Side-chain changes in a minibinder against a tyrosine phosphatase domain

The target, a tyrosine-specific protein phosphatase domain-containing protein: MTKIKFPFIKHDEAHPIFEYDKIDDYILIGTNMCCQTHFDEELLDQEVNADISLEEERLDAAQGVKYFLWLPTADHTPSTQEQLKVGVDMIDSLVRQKIRMYIHCKNGHGRAPTLVSAYYIAQGLSVEEAIKKIQDKRSVIHLDQNQIDALDQFKKNFS

The starting 65-residue binder: GRRVRADVRVRQFGGSDEELIEVLEALAELIEEIIEEAPDGEEVDEYWYLRMPNIHVNLRIEISN

The predicted pose of the binder on its target:
């Protein structure tokens, strides 16, 4: 067995690649590869200065960003109503200050899109409109029914 | 014949030249191993990465006939 000196990792279902999509002028959604050892320097060069993680499985190495929020959410579950409110309030504050942000979970398919959907719902969109707005830019997103149900509840509670 | 294409991106954020050279040598060893272990007649399309504090590497390696 050949031993390679450094821990190169082959991409598979357990190991996402670094990829992301720009959802609007301020919001990016992507994988957890932004922040394995420090916040990604290419993102910092683009003036992305906030990191919001929904991934409970791993705490980001967020060194380099100005703002970091961790809303740990179990895989296959929605964030709580209170987590969604905290996240939406931070997103709104960052947008008002013209600060670009990277929002992620492991793969950027469910948990992070759920939070961003909640933000757009607070801006006045329906649940379907919010999800479509994200999906038009990041076609790979998939919200589970429990995440959609949480958005319906969020609309009742906070918009 | 067999064709090999390796698309490599290496970003260094600090550290020493010696560390960079060691990473590049290890990358070459990885590529050699992938090529050697690929069975004749099989196509390969693989993505590999390294995330160290000072050095990031992305590799896409394709083997075709």
């Amino acid at each position: 067995m050949t031993k390679i000196k450094f821990p190169f990792i082959k991409h598979d279902e357990a190991h996402p690649i670094f990829e992301y999509d720009k959802i609007d002028d301020y919001i990016l959604i992507g994988t957890n590869m932004c922040c394995q050892t420090h916040f990604d320097e290419e993102l910092l060069d683009q003036e992305v200065n906030a990191d919001i993680s929904l991934e409970e499985e791993r705490l980001d190495a967020a060194q380099g960003v100005k703002y970091f929020l961790w809303l740990p959410t179990a895989d296959h579950t929605p964030s709580t109503q209170e987590q969604l409110k905290v996240g939406v309030d931070m997103i709104d504050s960052l947008v008002r200050q013209k600060i670009r942000m990277y929002i992620h979970c492991k793969n950027g398919h469910g948990r992070a899109p759920t939070l961003v959907s909640a933000y757009y719902i607070a801006q006045g969109l329906s649940v379907e409109e919010a999800i479509k707005k994200i999906q038009d830019k990041r076609s790979v997103i998939h919200l589970d029914q429990n995440q959609i149900d949480a958005l319906d509840q969020f609309k009742k509670n906070f918009s | 014949g067999r064709r090999v294409r390796a698309d490599v991106r290496v970003r260094q954020f600090g550290g020493s030249d010696e560390e960079l050279i060691e990473v590049l040598e290890a990358l070459a060893e990885l590529i050699e191993e992938i090529i050697e272990e690929a069975p004749d007649g099989e196509e390969v399309d693989e993505y590999w990465y390294l995330r160290m504090p000072n050095i990031h590497v992305n590799l896409r390696i394709e083997i075709s006939n």

The site considered here takes in the target's N-terminal loop region, from M1 to I17, and a stretch from M33 to E42 that ends in a helix. All structures and binding effects described here are computed, not measured. Substitutions are always in the binder, and each round is compared with the parent, the best design so far.

Round 1. What follows from L27Y in the binder's helix together with P53L in a loop?

Prediction: Computed binding goes down. Neither the starting design nor this variant settles reliably on the target, so no contacts explain the difference.

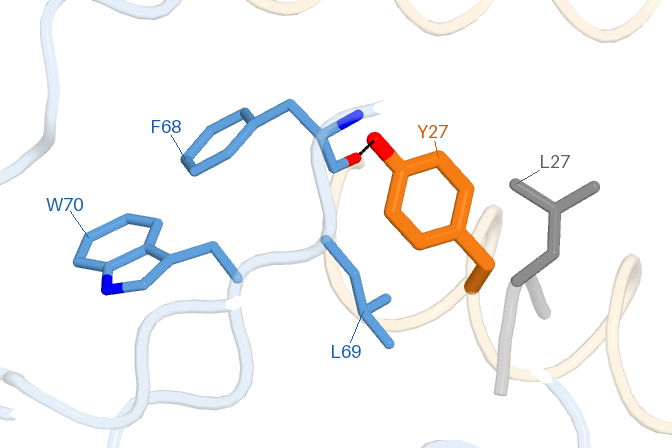
L27Y near target F68, L69 and W70, with the binders superposed, the old side chain gray, the new one orange and target residues blue. Dashes in these pictures mark polar contacts in a single prediction; the discussion ignores those that don't recur across predictions.

Round 2. How does D45L, in the binder's second strand, fare?

Prediction: D45L is favored by the calculation and is kept. A defined pose emerges, although L45 makes no consistent target contact. Trading a charge for a leucine may act indirectly, by stabilizing the strand.

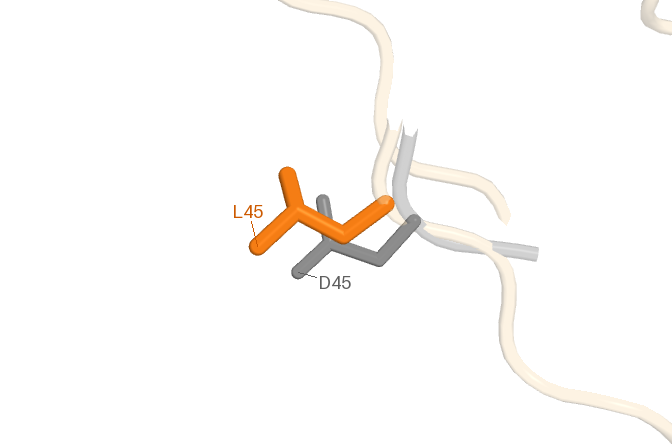
D45L, with no target residue close enough to draw.

Round 3. What does W48E do on the same strand?

Prediction: Computed binding drops sharply. W48 lies against target F8, I9 and K10, whereas with glutamate the pose becomes uncertain. A carboxylate probably cannot replace the ring's broad nonpolar surface, even near a lysine.

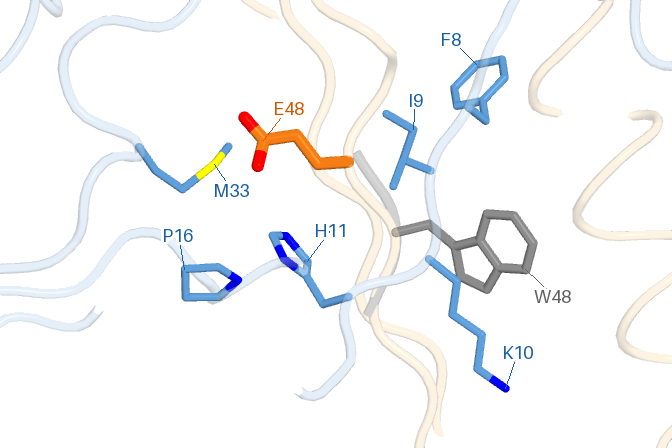
W48E, superposed, with target F8, I9, K10 and H11.

Round 4. What about Y47Q, one position earlier?

Prediction: Y47Q is computed to be favorable and joins the parent. Glutamine keeps the backbone hydrogen bond and packing with target H11, while giving up contact with I17. Binder R11 gains a salt bridge to target D40, which may contribute.

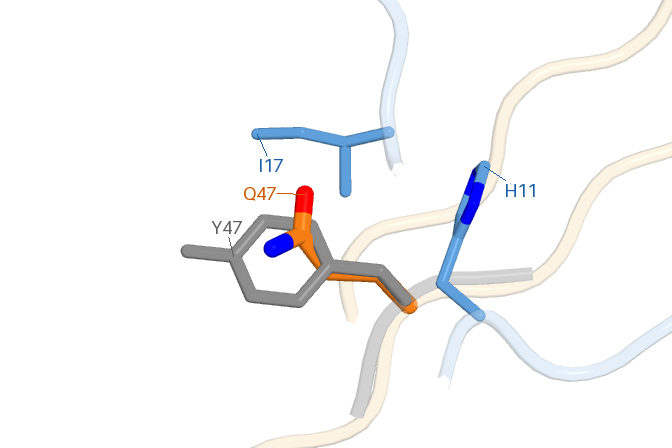
Y47Q with target H11 and I17.

Round 5. How do M52L and N58D, in the second and third strands, compare with the parent?

Prediction: Computed binding goes up, and both are carried forward. Leucine covers target F6 as methionine did, position 58 has no lasting target contact either way, and binder R11 loses a salt bridge to target E42. These contacts do not explain the gain.

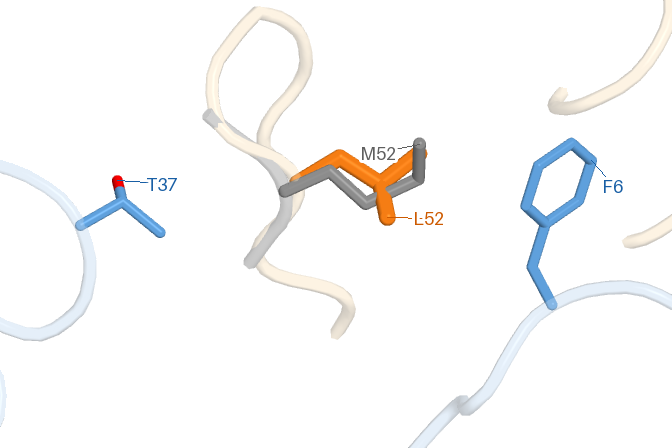
M52L with target F6 and T37.

Round 6. What happens with E22Q in the helix and R51S in the second strand?

Prediction: The calculation disfavors the pair. Neutral Q22 still touches target F6 but loses the salt bridge to K5, and short S51 retains target Q36 but not M33. Either loss could matter, despite a new salt bridge from binder E29 to target K3.

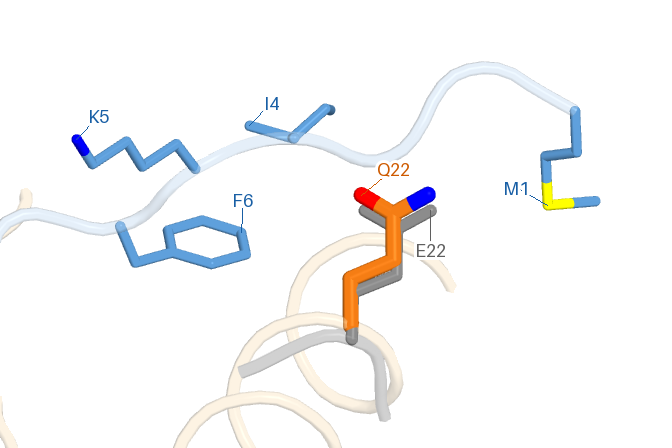
E22Q with target K5 and F6.

Round 7. What is the effect of L52E with the third-strand substitution H56L?

Prediction: The pair is computed to be strongly unfavorable. E52 sets a charge against the nonpolar ring of target F6. L56 cannot form histidine's hydrogen bond to target T37 and only grazes T37 and H38. Both are plausible costs.

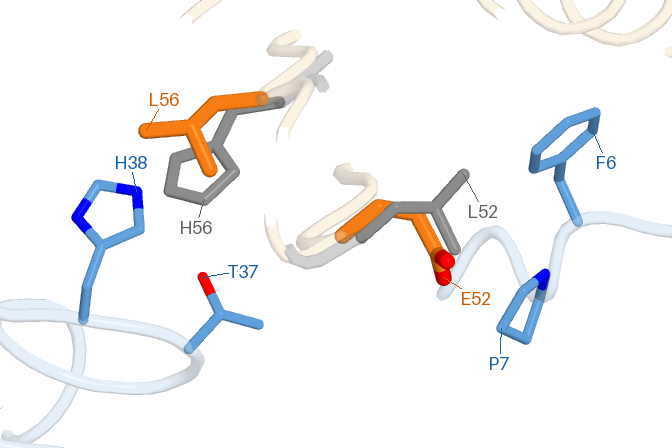
L52E and H56L with target F6, P7, T37 and H38.

Round 8. Where do F13L, in a loop, and L50I, in the second strand, lead?

Prediction: Computed binding goes down steeply. F13 rests on target H38 and E41, while leucine reaches only H38. I50 keeps leucine's contacts with target F6, P7 and F8. The lost ring is the more visible cause, but the effects are not separated.

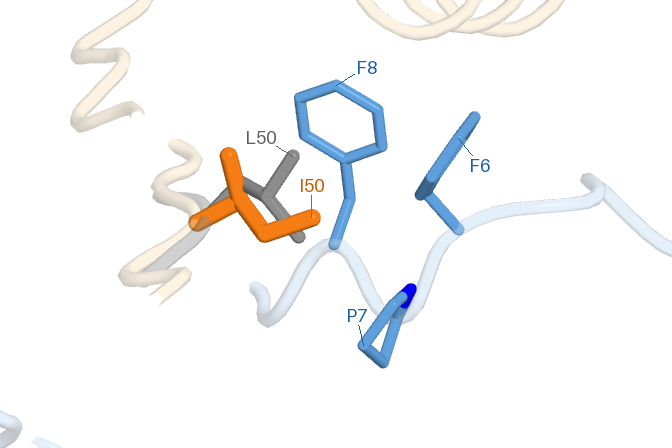
L50I with target F6, P7 and F8.

Round 9. How does the calculation treat V23I in the helix plus Y49W in the second strand?

Prediction: The pair is favored and enters the parent. Position 23 stays on target F6, with one more carbon. W49 preserves the backbone hydrogen bond to target I9 and the packing on I9 and M33, and exchanges contacts with H11 and H15 for a hydrogen bond to the P16 backbone. Either substitution could supply the gain.

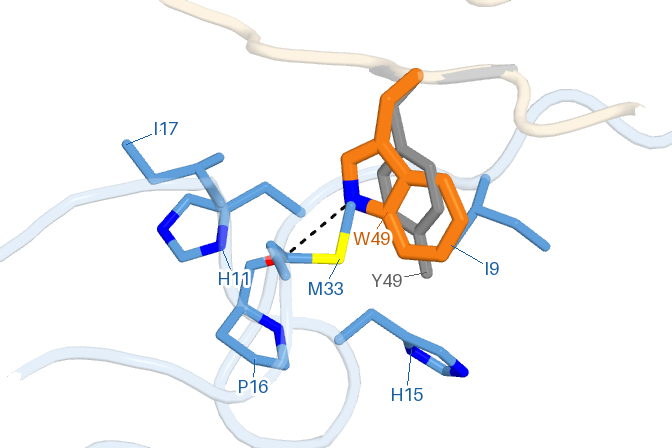
Y49W with target I9, H11, H15, P16 and M33.

Round 10. What comes of I23F and W49Y at those same positions?

Prediction: Computed binding falls a long way. F23 touches target F8 as well as F6, while Y49 regains target H15 but loses the bond to P16. Earlier parents tolerate tyrosine here, so crowding by F23 may add to the cost.

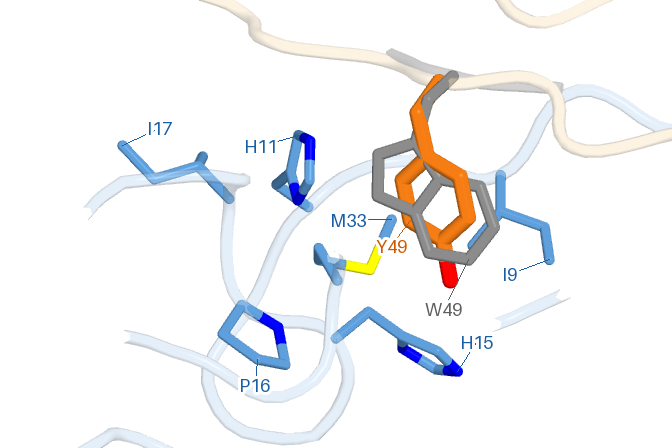
W49Y with target I9, H15, P16 and M33.

Round 11. What do the neighboring helix substitutions A26I and L27V do?

Prediction: They are computed to be unfavorable. I26 adds target F8 to alanine's contact with F6, and V27 still meets F8. The contacts show no clear cause, though side chains branched next to the backbone tend to suit helices less well.

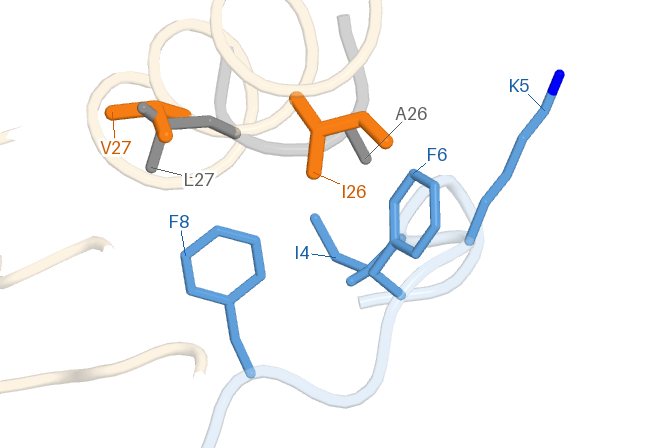
A26I and L27V with target F6 and F8.

Round 12. How does H56Q fare on its own?

Prediction: H56Q is disfavored by the calculation. Glutamine keeps a hydrogen bond to target T37, so histidine's advantage may lie in the shape or rigidity of its ring.

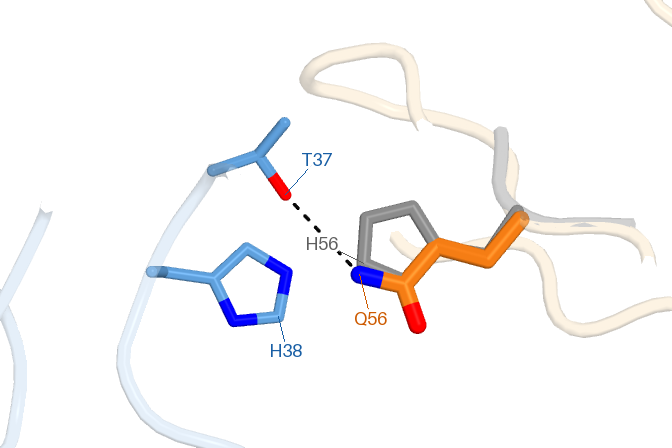
H56Q with target T37 and H38.

Round 13. What if L27V is paired with the loop substitution N54D?

Prediction: Computed binding goes down markedly, and no reliable pose remains. L27 packs against target F8, while N54 has no stable target contact. The pose survives L27V in round 11, which casts suspicion on N54D or the combination.

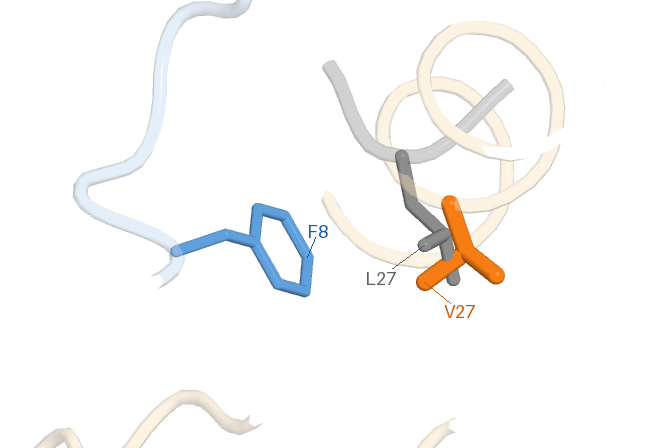
L27V with target F8.

Round 14. What do two charge reversals in the helix, E33R and E37R, bring?

Prediction: Computed binding is essentially unchanged, and the parent stays. Position 33 shifts from target M1 to I4. Position 37, which only brushes M1 as glutamate, now puts a positive charge near target K10. This end of the helix appears tolerant.

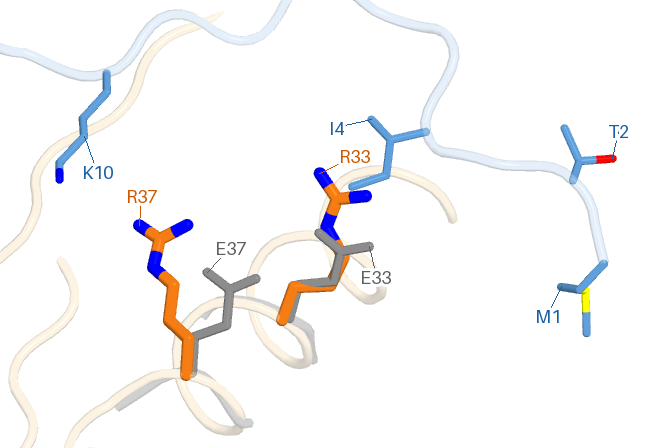
E33R and E37R with target M1, I4 and K10.

Round 15. What is the result of L52S in the second strand?

Prediction: Computed binding goes down. Serine leaves target F6 and scarcely reaches T37, and the salt bridge from binder E22 to target K5 disappears. Taken with methionine, leucine and glutamate here, this suggests F6 prefers a sizable nonpolar partner.

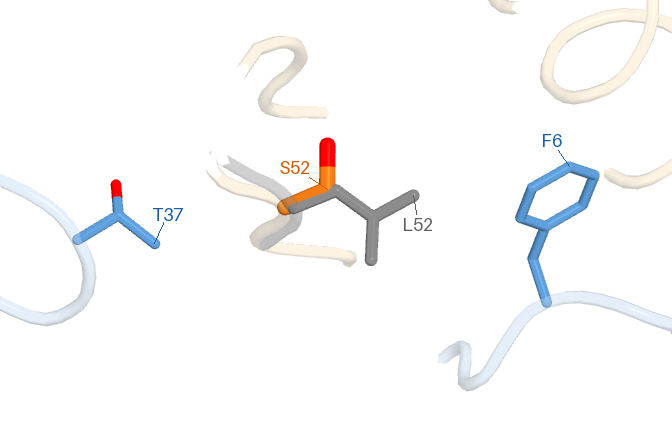
L52S with target F6 and T37.

Round 16. How much does V57A, in the third strand, change?

Prediction: The calculation strongly disfavors V57A. Valine packs against target F8, which alanine hardly reaches. Binder E22 also loses target K5, and binder R51 loses target M33 and Q36, suggesting that a small cavity unsettles the wider interface.

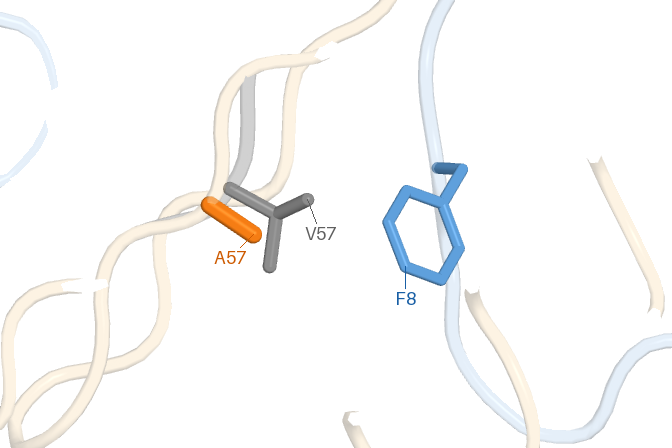
V57A with target F8.

Round 17. What does W49I do in the second strand?

Prediction: W49I is computed to be highly unfavorable. The pose becomes uncertain, with no dependable replacement for tryptophan's contacts to target I9, P16 and M33. Tyrosine and tryptophan both support a pose, so a large aromatic ring seems important.

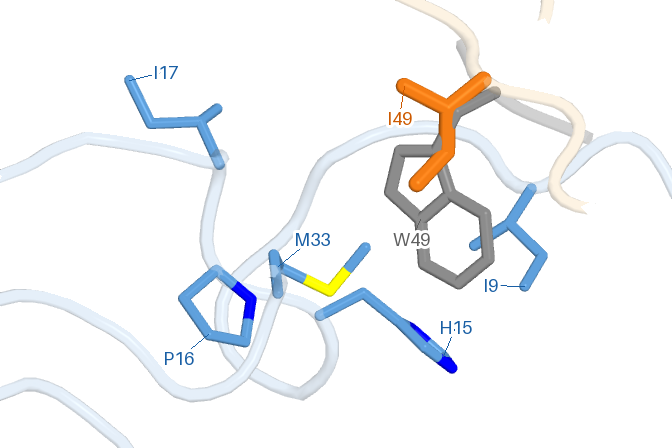
W49I with target I9, P16 and M33.

Round 18. And the loop substitution F13I?

Prediction: Computed binding goes down sharply. Isoleucine holds neither of phenylalanine's partners, target H38 and E41. As with leucine in round 8, an aliphatic side chain apparently lacks the ring's reach and flat face.

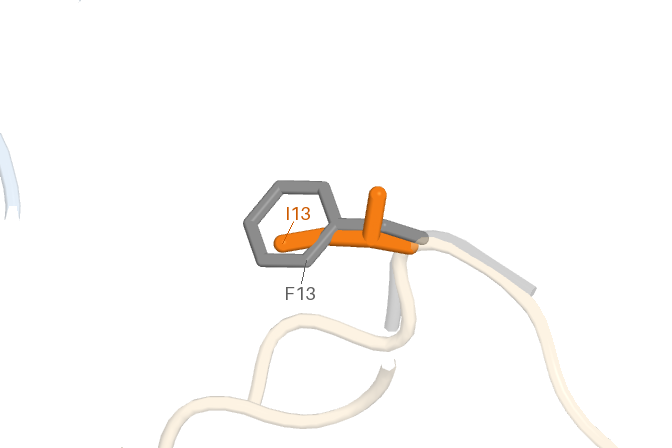
F13I, superposed, with no target residue close enough to draw.

Round 19. What results from E46D and L50E, both in the second strand?

Prediction: The pair is heavily disfavored by the calculation, leaving no trustworthy pose. Shorter D46 may miss glutamate's salt bridge to target K10, and E50 puts a charge where leucine meets target F6, P7 and F8. Their shares are unknown.

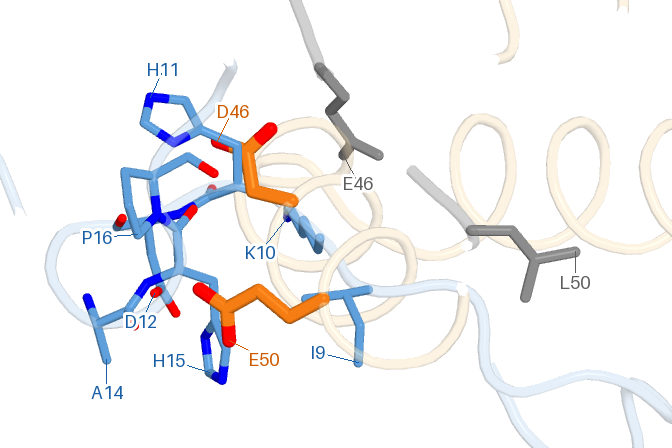
L50E and E46D, superposed, with target I9, K10 and H11.

The best design is the parent from round 9, carrying V23I, D45L, Y47Q, Y49W, M52L and N58D. It has a confidently modelled interface and far better computed binding than the start.

Its sequence: GRRVRADVRVRQFGGSDEELIEILEALAELIEEIIEEAPDGEEVLEQWWLRLPNIHVDLRIEISN

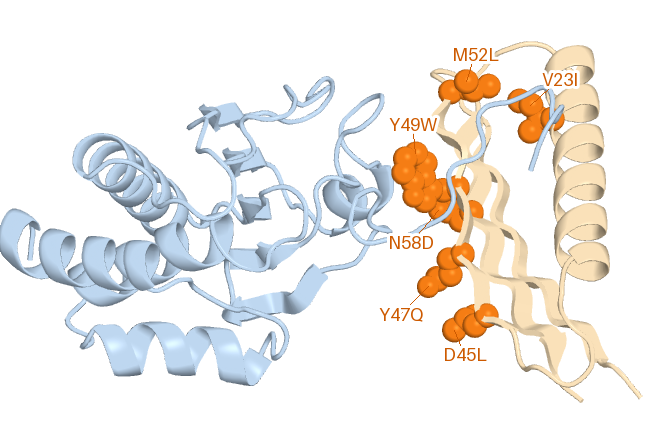
The final complex, with the target pale blue, the binder pale orange and side chains that differ from the start as orange spheres.

The predictions favor a binder that pairs a strand with the target's N-terminal region, through backbone hydrogen bonds from Q47 to target H11 and W49 to target I9. They also favor nonpolar cover for target F6 and F8, supplied by binder I23, A26, L27, L30, W48, L50, L52 and V57. Aromatic rings are preferred at binder positions 48, 49 and 13, the last facing target H38 and E41, and histidine at 56 beside target T37.

Around this core, binder E22 and E46 pair with target K5 and K10, and binder R9 and R11 with target E42 and D40, though none of these bridges is tested alone. The calculations argue against charges in the nonpolar patch, smaller side chains at 52 or 57, and aliphatic replacements for the rings at 13 and 49.